Researcher: The site on the PpiC domain of the probable parvulin-type peptidyl-prolyl cis-trans isomerase from Bordetella pertussis mixes charged loops with aromatic and aliphatic side chains. How does an antibody Fv cover such a surface while compensating the polar groups it takes out of water?

The target is: KMEYKVRHILVEDEKTANDLLAQVKSNKNKFDDLAKKNSKDPGSAERGGDLGWAPATNYVQPFAEAVTKLKKGQLVDKPVQTQFGWHVIQVDD

The starting Fv is: VH: EVTLKESGPALVKPTQTLTLTCTFSGFSLTEPLVAVGWIRQPPGKALEWLANIQLNGFKDYNPSLKNRLTISKDTSKNQVVLTMTNMDPVDTATYYCARIILGAMDVWGQGTMVTVSS VL: DIQMTQSPSSLSASVGDRVTITCLASEDIRKRLAWYQQKPGKAPKLLIYAADKLESGVPSRFSGSGSGTDYTLTISSLQPEDFATYYCQQYRRRPFTFGGGTKVEIK

The two are predicted to dock like this:
Amino acid sequence: KMEYKVRHILVEDEKTANDLLAQVKSNKNKFDDLAKKNSKDPGSAERGGDLGWAPATNYVQPFAEAVTKLKKGQLVDKPVQTQFGWHVIQVDD
Amino acid sequence: EVTLKESGPALVKPTQTLTLTCTFSGFSLTEPLVAVGWIRQPPGKALEWLANIQLNGFKDYNPSLKNRLTISKDTSKNQVVLTMTNMDPVDTATYYCARIILGAMDVWGQGTMVTVSS
Amino acid sequence: DIQMTQSPSSLSASVGDRVTITCLASEDIRKRLAWYQQKPGKAPKLLIYAADKLESGVPSRFSGSGSGTDYTLTISSLQPEDFATYYCQQYRRRPFTFGGGTKVEIK
Repeated sequence: KMEYKVRHILVEDEKTANDLLAQVKSNKNKFDDLAKKNSKDPGSAERGGDLGWAPATNYVQPFAEAVTKLKKGQLVDKPVQTQFGWHVIQVDD
Repeated sequence: EVTLKESGPALVKPTQTLTLTCTFSGFSLTEPLVAVGWIRQPPGKALEWLANIQLNGFKDYNPSLKNRLTISKDTSKNQVVLTMTNMDPVDTATYYCARIILGAMDVWGQGTMVTVSS
Repeated sequence: DIQMTQSPSSLSASVGDRVTITCLASEDIRKRLAWYQQKPGKAPKLLIYAADKLESGVPSRFSGSGSGTDYTLTISSLQPEDFATYYCQQYRRRPFTFGGGTKVEIK
């Protein structure tokens, strides 16, 4: 099964997610620090948002759908909403 | 209905390795923000988080015990296993497994009492 | 590690009393705080998460408040089933740490 290396930043509201996405779009090197500062996901925040390698089927449907549409190194065009809040998502591989 | 249940020995001698199994149902380790973890409580004392394991296989350990703990999972059996080496009487405690969502332990097993003595 | 200091360590109260328990974190935990209830011989039960959000099925007499380093659990009108030990727990960052507990006893 195809696996993806994924990182994300989880926040409570869309406005914050859009601001973070804009910052990452302007400088992808900021992703790690922004995740450590802002992410509500304690499982990945201290690792710069890194969720590691997994098949897309390991993620909830809106997140999984976004991941399958991204190419290596690609960042989502807009934040993705799940039951946990708003995600800024990047596929690293 | 979400449930977790701990199993393992009730009595362990000093220096031995403790192996505990958490068998859970009603959820799987397929959600990115869900973990299963272990917490212990010595008699009459506070709770101490030991370790957890996540969807992607990331493992986190309490640094005070990091060289003694190993956590693993078998997703097909809905099981998480904790091993703790070099047991000492101070490790006598009730050991709990719990589902962890965004850091909060929202469902706990009943716990299993482990006594470490000669 | 983030140290959680819980006070008081015990208190005596009567049914109907308003009970307040405090938890002080050694650094800003940004409301990543949970409260648990534990009765003798039983596992803890989650009451409050995110400092002030009530877990499903928990009676509304329980409430949480606070921000930064200072957090409070309040029981607005103590009931017989509320005599238990209460723990706070931070989940801002690992290791996740618990307060020392507050035993609520019948007066």

Modeller: We can compare variants, each against the current lead, initially the starting Fv. All structures and outcomes here are computed, not measured. Numbering is sequential along each chain; binder residues carry VH or VL, and unprefixed residues are the target's.

Researcher: What happens with VH L55N and VH D60S?

Modeller: Predicted binding is weaker. In the lead's CDR-H2, VH L55 rests against N58 and VH D60 forms a salt bridge with R47. Serine cannot supply that charge, a plausible cost, but the variant has no reliable pose to inspect.

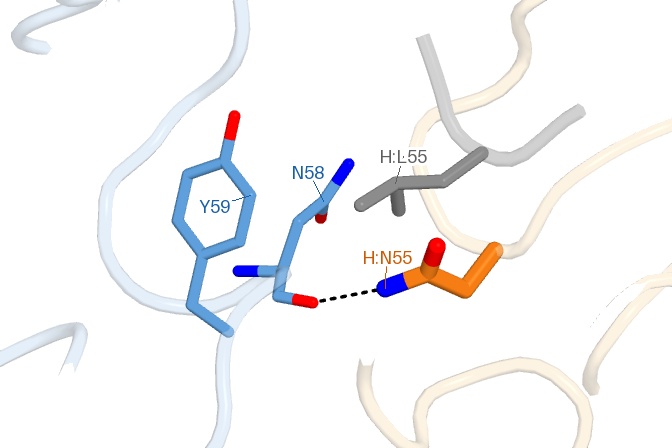
VH L55N is shown near N58 and Y59, with the old side chain gray, the new one orange and target residues blue. In every panel, a dashed line is a polar contact in that particular model; the description keeps to bonds found in a majority of the models.

Researcher: And VH L55V alone?

Modeller: It is predicted to be neutral, and the lead stays. The shorter valine makes no consistent target contact, suggesting that leucine's contact with N58 contributes little.

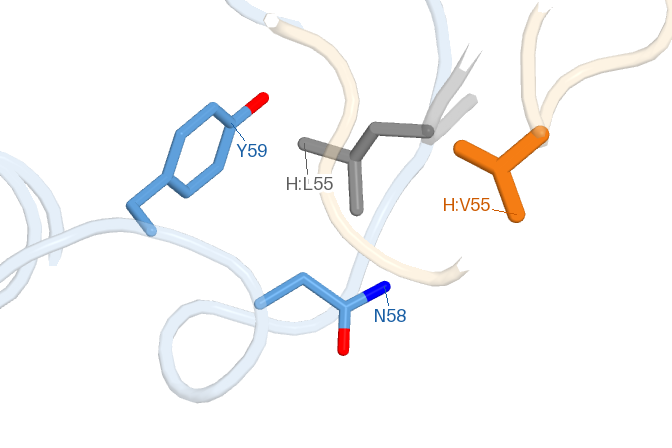
VH L55V is shown with N58 and Y59.

Researcher: What about VH F58D with VH D60R?

Modeller: The pair is predicted to destabilize the complex. VH F58 normally lies across R47, D50, L51 and G52. The new geometry is uncertain, but placing aspartate near D50 and arginine near R47 could create repulsion at both positions.

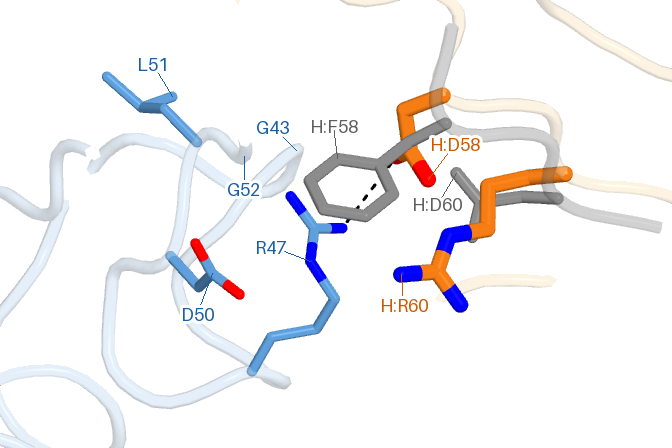
VH F58D and VH D60R are shown with G43, R47, D50, L51 and G52.

Researcher: How do VH F58Y and VH G103W fare?

Modeller: They are expected to hurt. VH G103, in CDR-H3, only grazes P42, and tryptophan may not fit there. Without a dependable pose, I cannot separate that from the hydroxyl added at VH 58.

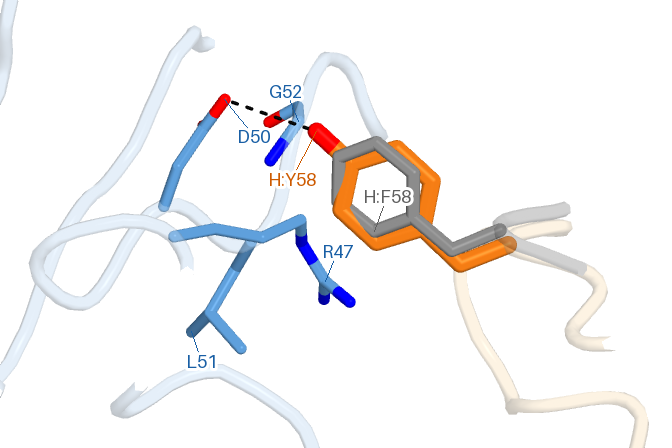
VH F58Y is shown with R47, D50, L51 and G52.

Researcher: What does VH L102M do?

Modeller: It is predicted to be deleterious. This CDR-H3 leucine nestles against L10, D41, P42 and F84. Methionine's placement is unresolved; since it is also nonpolar, shape probably matters here.

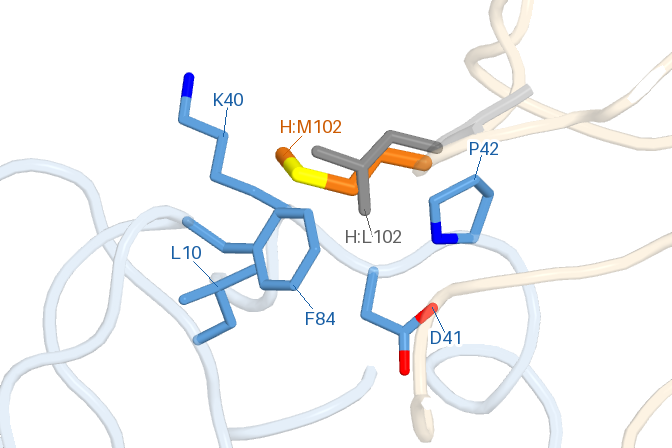
VH L102M is shown with L10, K40, D41, P42 and F84.

Researcher: And VH P32D with VH D60R?

Modeller: Predicted binding is much weaker. In the lead, VH P32 of CDR-H1 leans on Y59. No trustworthy pose emerges, but a carboxylate beside that ring might add a desolvation cost to the charge reversal facing R47.

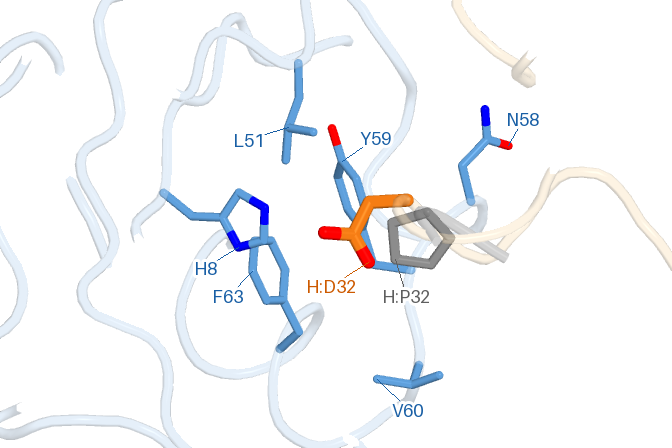
VH P32D is shown with H8, L51, N58, Y59, V60 and F63.

Researcher: What about VH D60E?

Modeller: It is expected to hurt. Glutamate keeps the charge, so the salt bridge to R47 may depend on aspartate's shorter reach, though the variant's structure is too uncertain to confirm this.

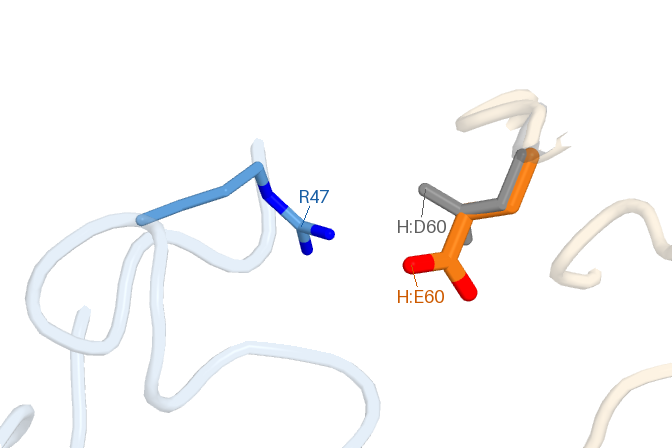
VH D60E is shown with R47.

Researcher: What comes of VH L33Y with VL R94F?

Modeller: The modelled interface improves, and this becomes the current lead. VH L33 touches D41 and F84, whereas tyrosine meets H8, F84 and H87. In CDR-L3, VL R94 hydrogen-bonds to the P42 backbone but sits near the likewise positive R47. Phenylalanine instead covers P42 and G43, with a backbone hydrogen bond to E46. VH Q54 loses its bond to R47. Relief of repulsion may contribute, but neither substitution can take sole credit.

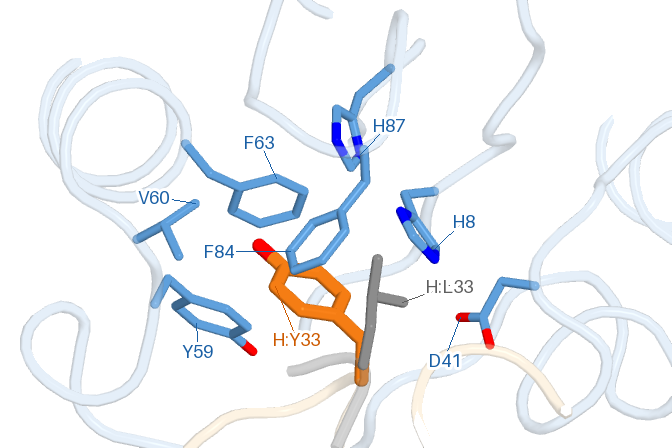
VH L33Y is shown with target residues including H8, D41, F84 and H87.

Researcher: And VH L55W on that background?

Modeller: Predicted binding is much stronger, so tryptophan is carried forward. Where leucine meets N58, the broad indole reaches L51 and Y59, probably burying nonpolar surface that leucine and valine miss. Elsewhere, VH Y33 gains contact with L51, while VH Q54 hydrogen-bonds to the G43 backbone and VL R30 to N38.

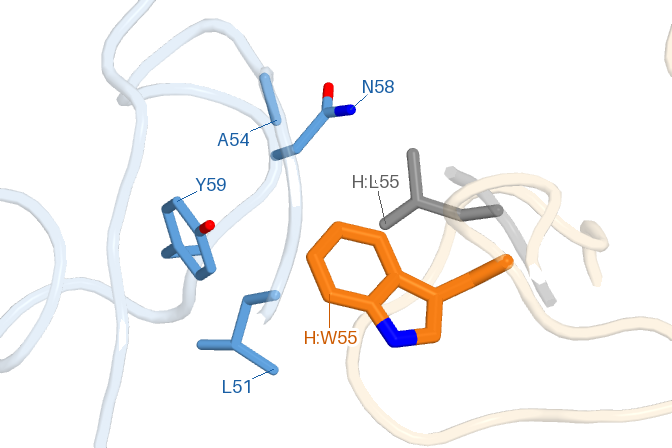
VH L55W is shown with L51, A54, N58 and Y59.

Researcher: What about VH P32F with VH Y33L?

Modeller: Together they are predicted to stabilize the complex, and both enter the current lead. Proline touches N58 and Y59; phenylalanine settles among L51, Y59, V60, F63, F84 and H87, and its backbone bonds to that of N58. The restored VH L33 retains only F84, while VH W55 adds N58. Filling this largely hydrophobic pocket from VH 32 plausibly outweighs the lost tyrosine contacts.

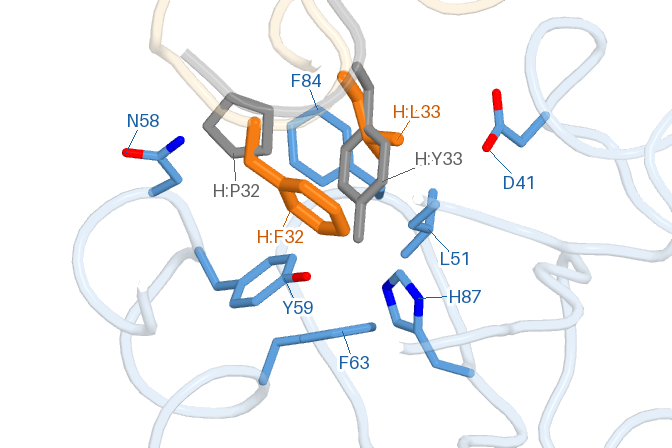
VH P32F and VH Y33L are shown with D41, L51, N58, Y59, F63, F84 and H87.

Researcher: How do VH F58I and VH G103K compare?

Modeller: The modelled interface deteriorates sharply. Isoleucine keeps R47 but gives up D50, L51 and G52, and lysine finds no lasting partner. VH F32, VL R32 and VL R92 also lose contacts. The flat ring's coverage may be missed, although lysine could share the blame.

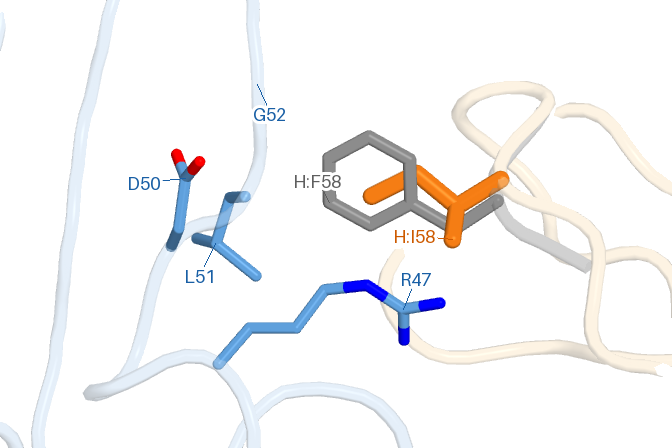
VH F58I is shown with R47, D50, L51 and G52.

Researcher: And VH W55L with VL R32Q?

Modeller: Predicted binding is weaker. Leucine keeps N58 but loses L51, A54 and Y59. In CDR-L1, glutamine stays against K40 and bonds to its backbone, replacing arginine's bonds to the N38 and S39 backbones. VL R30 gains contacts, while VL F94 loses its bond to E46. Given the earlier single substitution at VH 55, removing the indole is the likely cost.

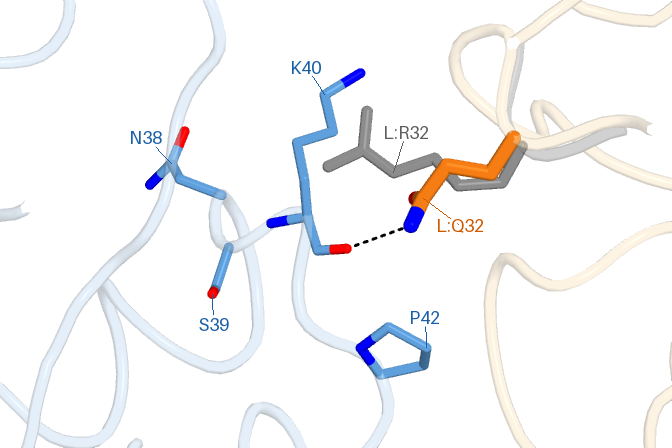
VL R32Q is shown with N38, S39, K40 and P42.

Researcher: What do VL R92E and VL R93T do?

Modeller: They are predicted to be neutral and are not kept. Glutamate gives up arginine's bonds to the K36 and K37 backbones and merely brushes P42. Threonine replaces packing against E46 with a hydrogen bond. VL R30 takes over VL R32's bonds to the N38 and S39 backbones, so gains and losses may cancel.

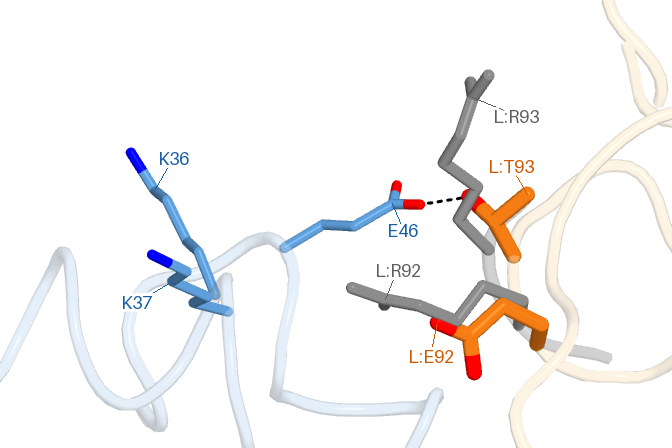
VL R92E and VL R93T are shown with K36, K37 and E46.

Researcher: What about VH N56Y with VH L102I?

Modeller: That is predicted to be strongly deleterious. Tyrosine lies against L51 but lacks asparagine's hydrogen bond to its backbone. Isoleucine keeps F84 while trading L10 and D41 for K40. VH Q54 also leaves G43, and VH F32 leaves L51, suggesting that the disturbance spreads.

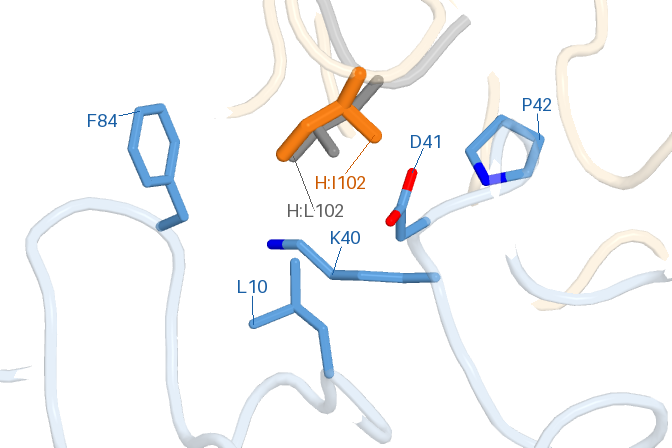
VH L102I is shown with L10, K40, D41, P42 and F84.

Researcher: And VH L33F with VH D60F?

Modeller: They are expected to hurt badly. VH F33 reaches beyond F84 to H8, L10, D41 and H87, but VH F60 exchanges the R47 salt bridge for contact with G43. VH K59 loses its backbone bond to R47, and VH W55 and VL F94 lose some packing. Leaving R47 without these partners is a plausible cause.

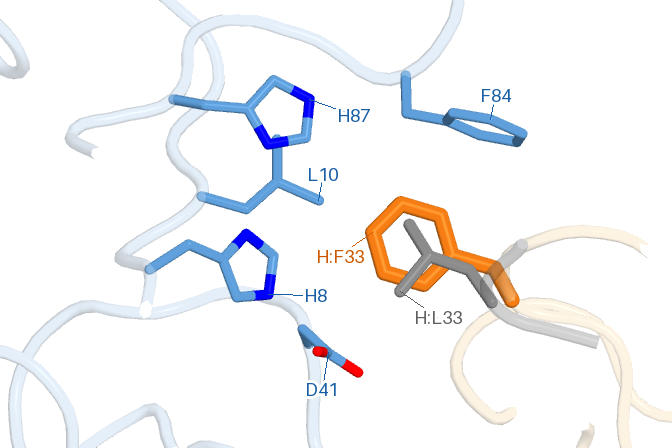
VH L33F is shown with H8, L10, D41, F84 and H87.

Researcher: How about VH L33Y with VL R93H?

Modeller: The pair is predicted to destabilize the complex. Tyrosine extends beyond F84 to L10 and D41 and hydrogen-bonds to H8 and H87, while histidine swaps packing against E46 for a hydrogen bond. However, VH F32 loses F84 and H87. The neighbouring rings may compete for one pocket, which would explain why tyrosine is tolerated beside proline, but histidine's effect is not isolated.

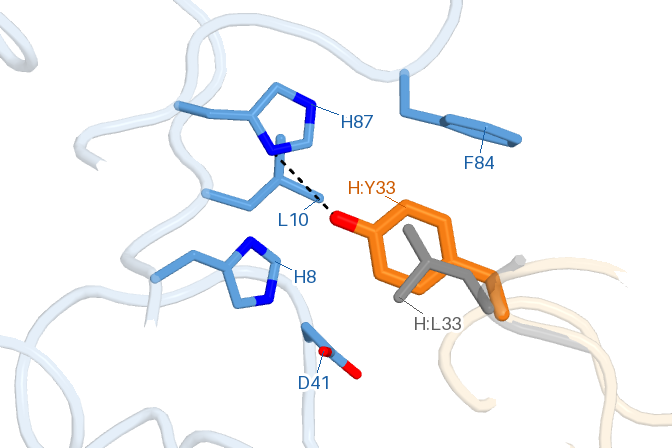
VH L33Y is shown with H8, L10, D41, F84 and H87.

Researcher: Which design ranks highest overall?

Modeller: The one carrying VH P32F, VH L55W and VL R94F. Its predicted binding is much stronger than the starting Fv's, and its interface is modelled with confidence.

Its sequence is: VH: EVTLKESGPALVKPTQTLTLTCTFSGFSLTEFLVAVGWIRQPPGKALEWLANIQWNGFKDYNPSLKNRLTISKDTSKNQVVLTMTNMDPVDTATYYCARIILGAMDVWGQGTMVTVSS VL: DIQMTQSPSSLSASVGDRVTITCLASEDIRKRLAWYQQKPGKAPKLLIYAADKLESGVPSRFSGSGSGTDYTLTISSLQPEDFATYYCQQYRRFPFTFGGGTKVEIK

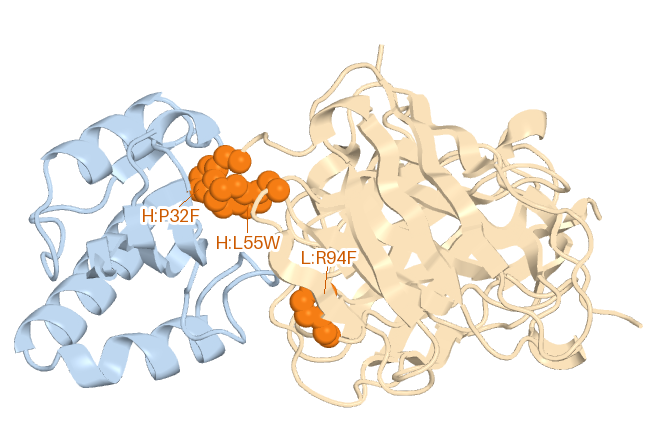
The final complex is shown with the target pale blue, the binder pale orange and side chains differing from the start as orange spheres.

Researcher: What does this target want from a binder?

Modeller: The predictions favor large aromatics against the hydrophobic patch: tryptophan at VH 55 over L51 and Y59, the only gain isolated by a single substitution, and phenylalanine at VH 32 reaching F63, F84 and H87, with a modest leucine at VH 33. Phenylalanine also suits VL 94, over P42 and G43.

Around these, they favor keeping aspartate at VH 60 for R47, phenylalanine at VH 58, asparagine at VH 56 for the L51 backbone, and leucine at VH 102 against L10 and F84, though the evidence for VH 56 and VH 58 comes only from paired substitutions. VL 92 and VL 93 appear more tolerant.

They argue against positive charge near R47, acids at VH 32 or VH 58, bulk at VH 103 and a second ring beside VH F32. At VH 60 and VH 102, even conservative substitutions weaken predicted binding, so the side chain seems to need the matching shape as well as the matching chemistry.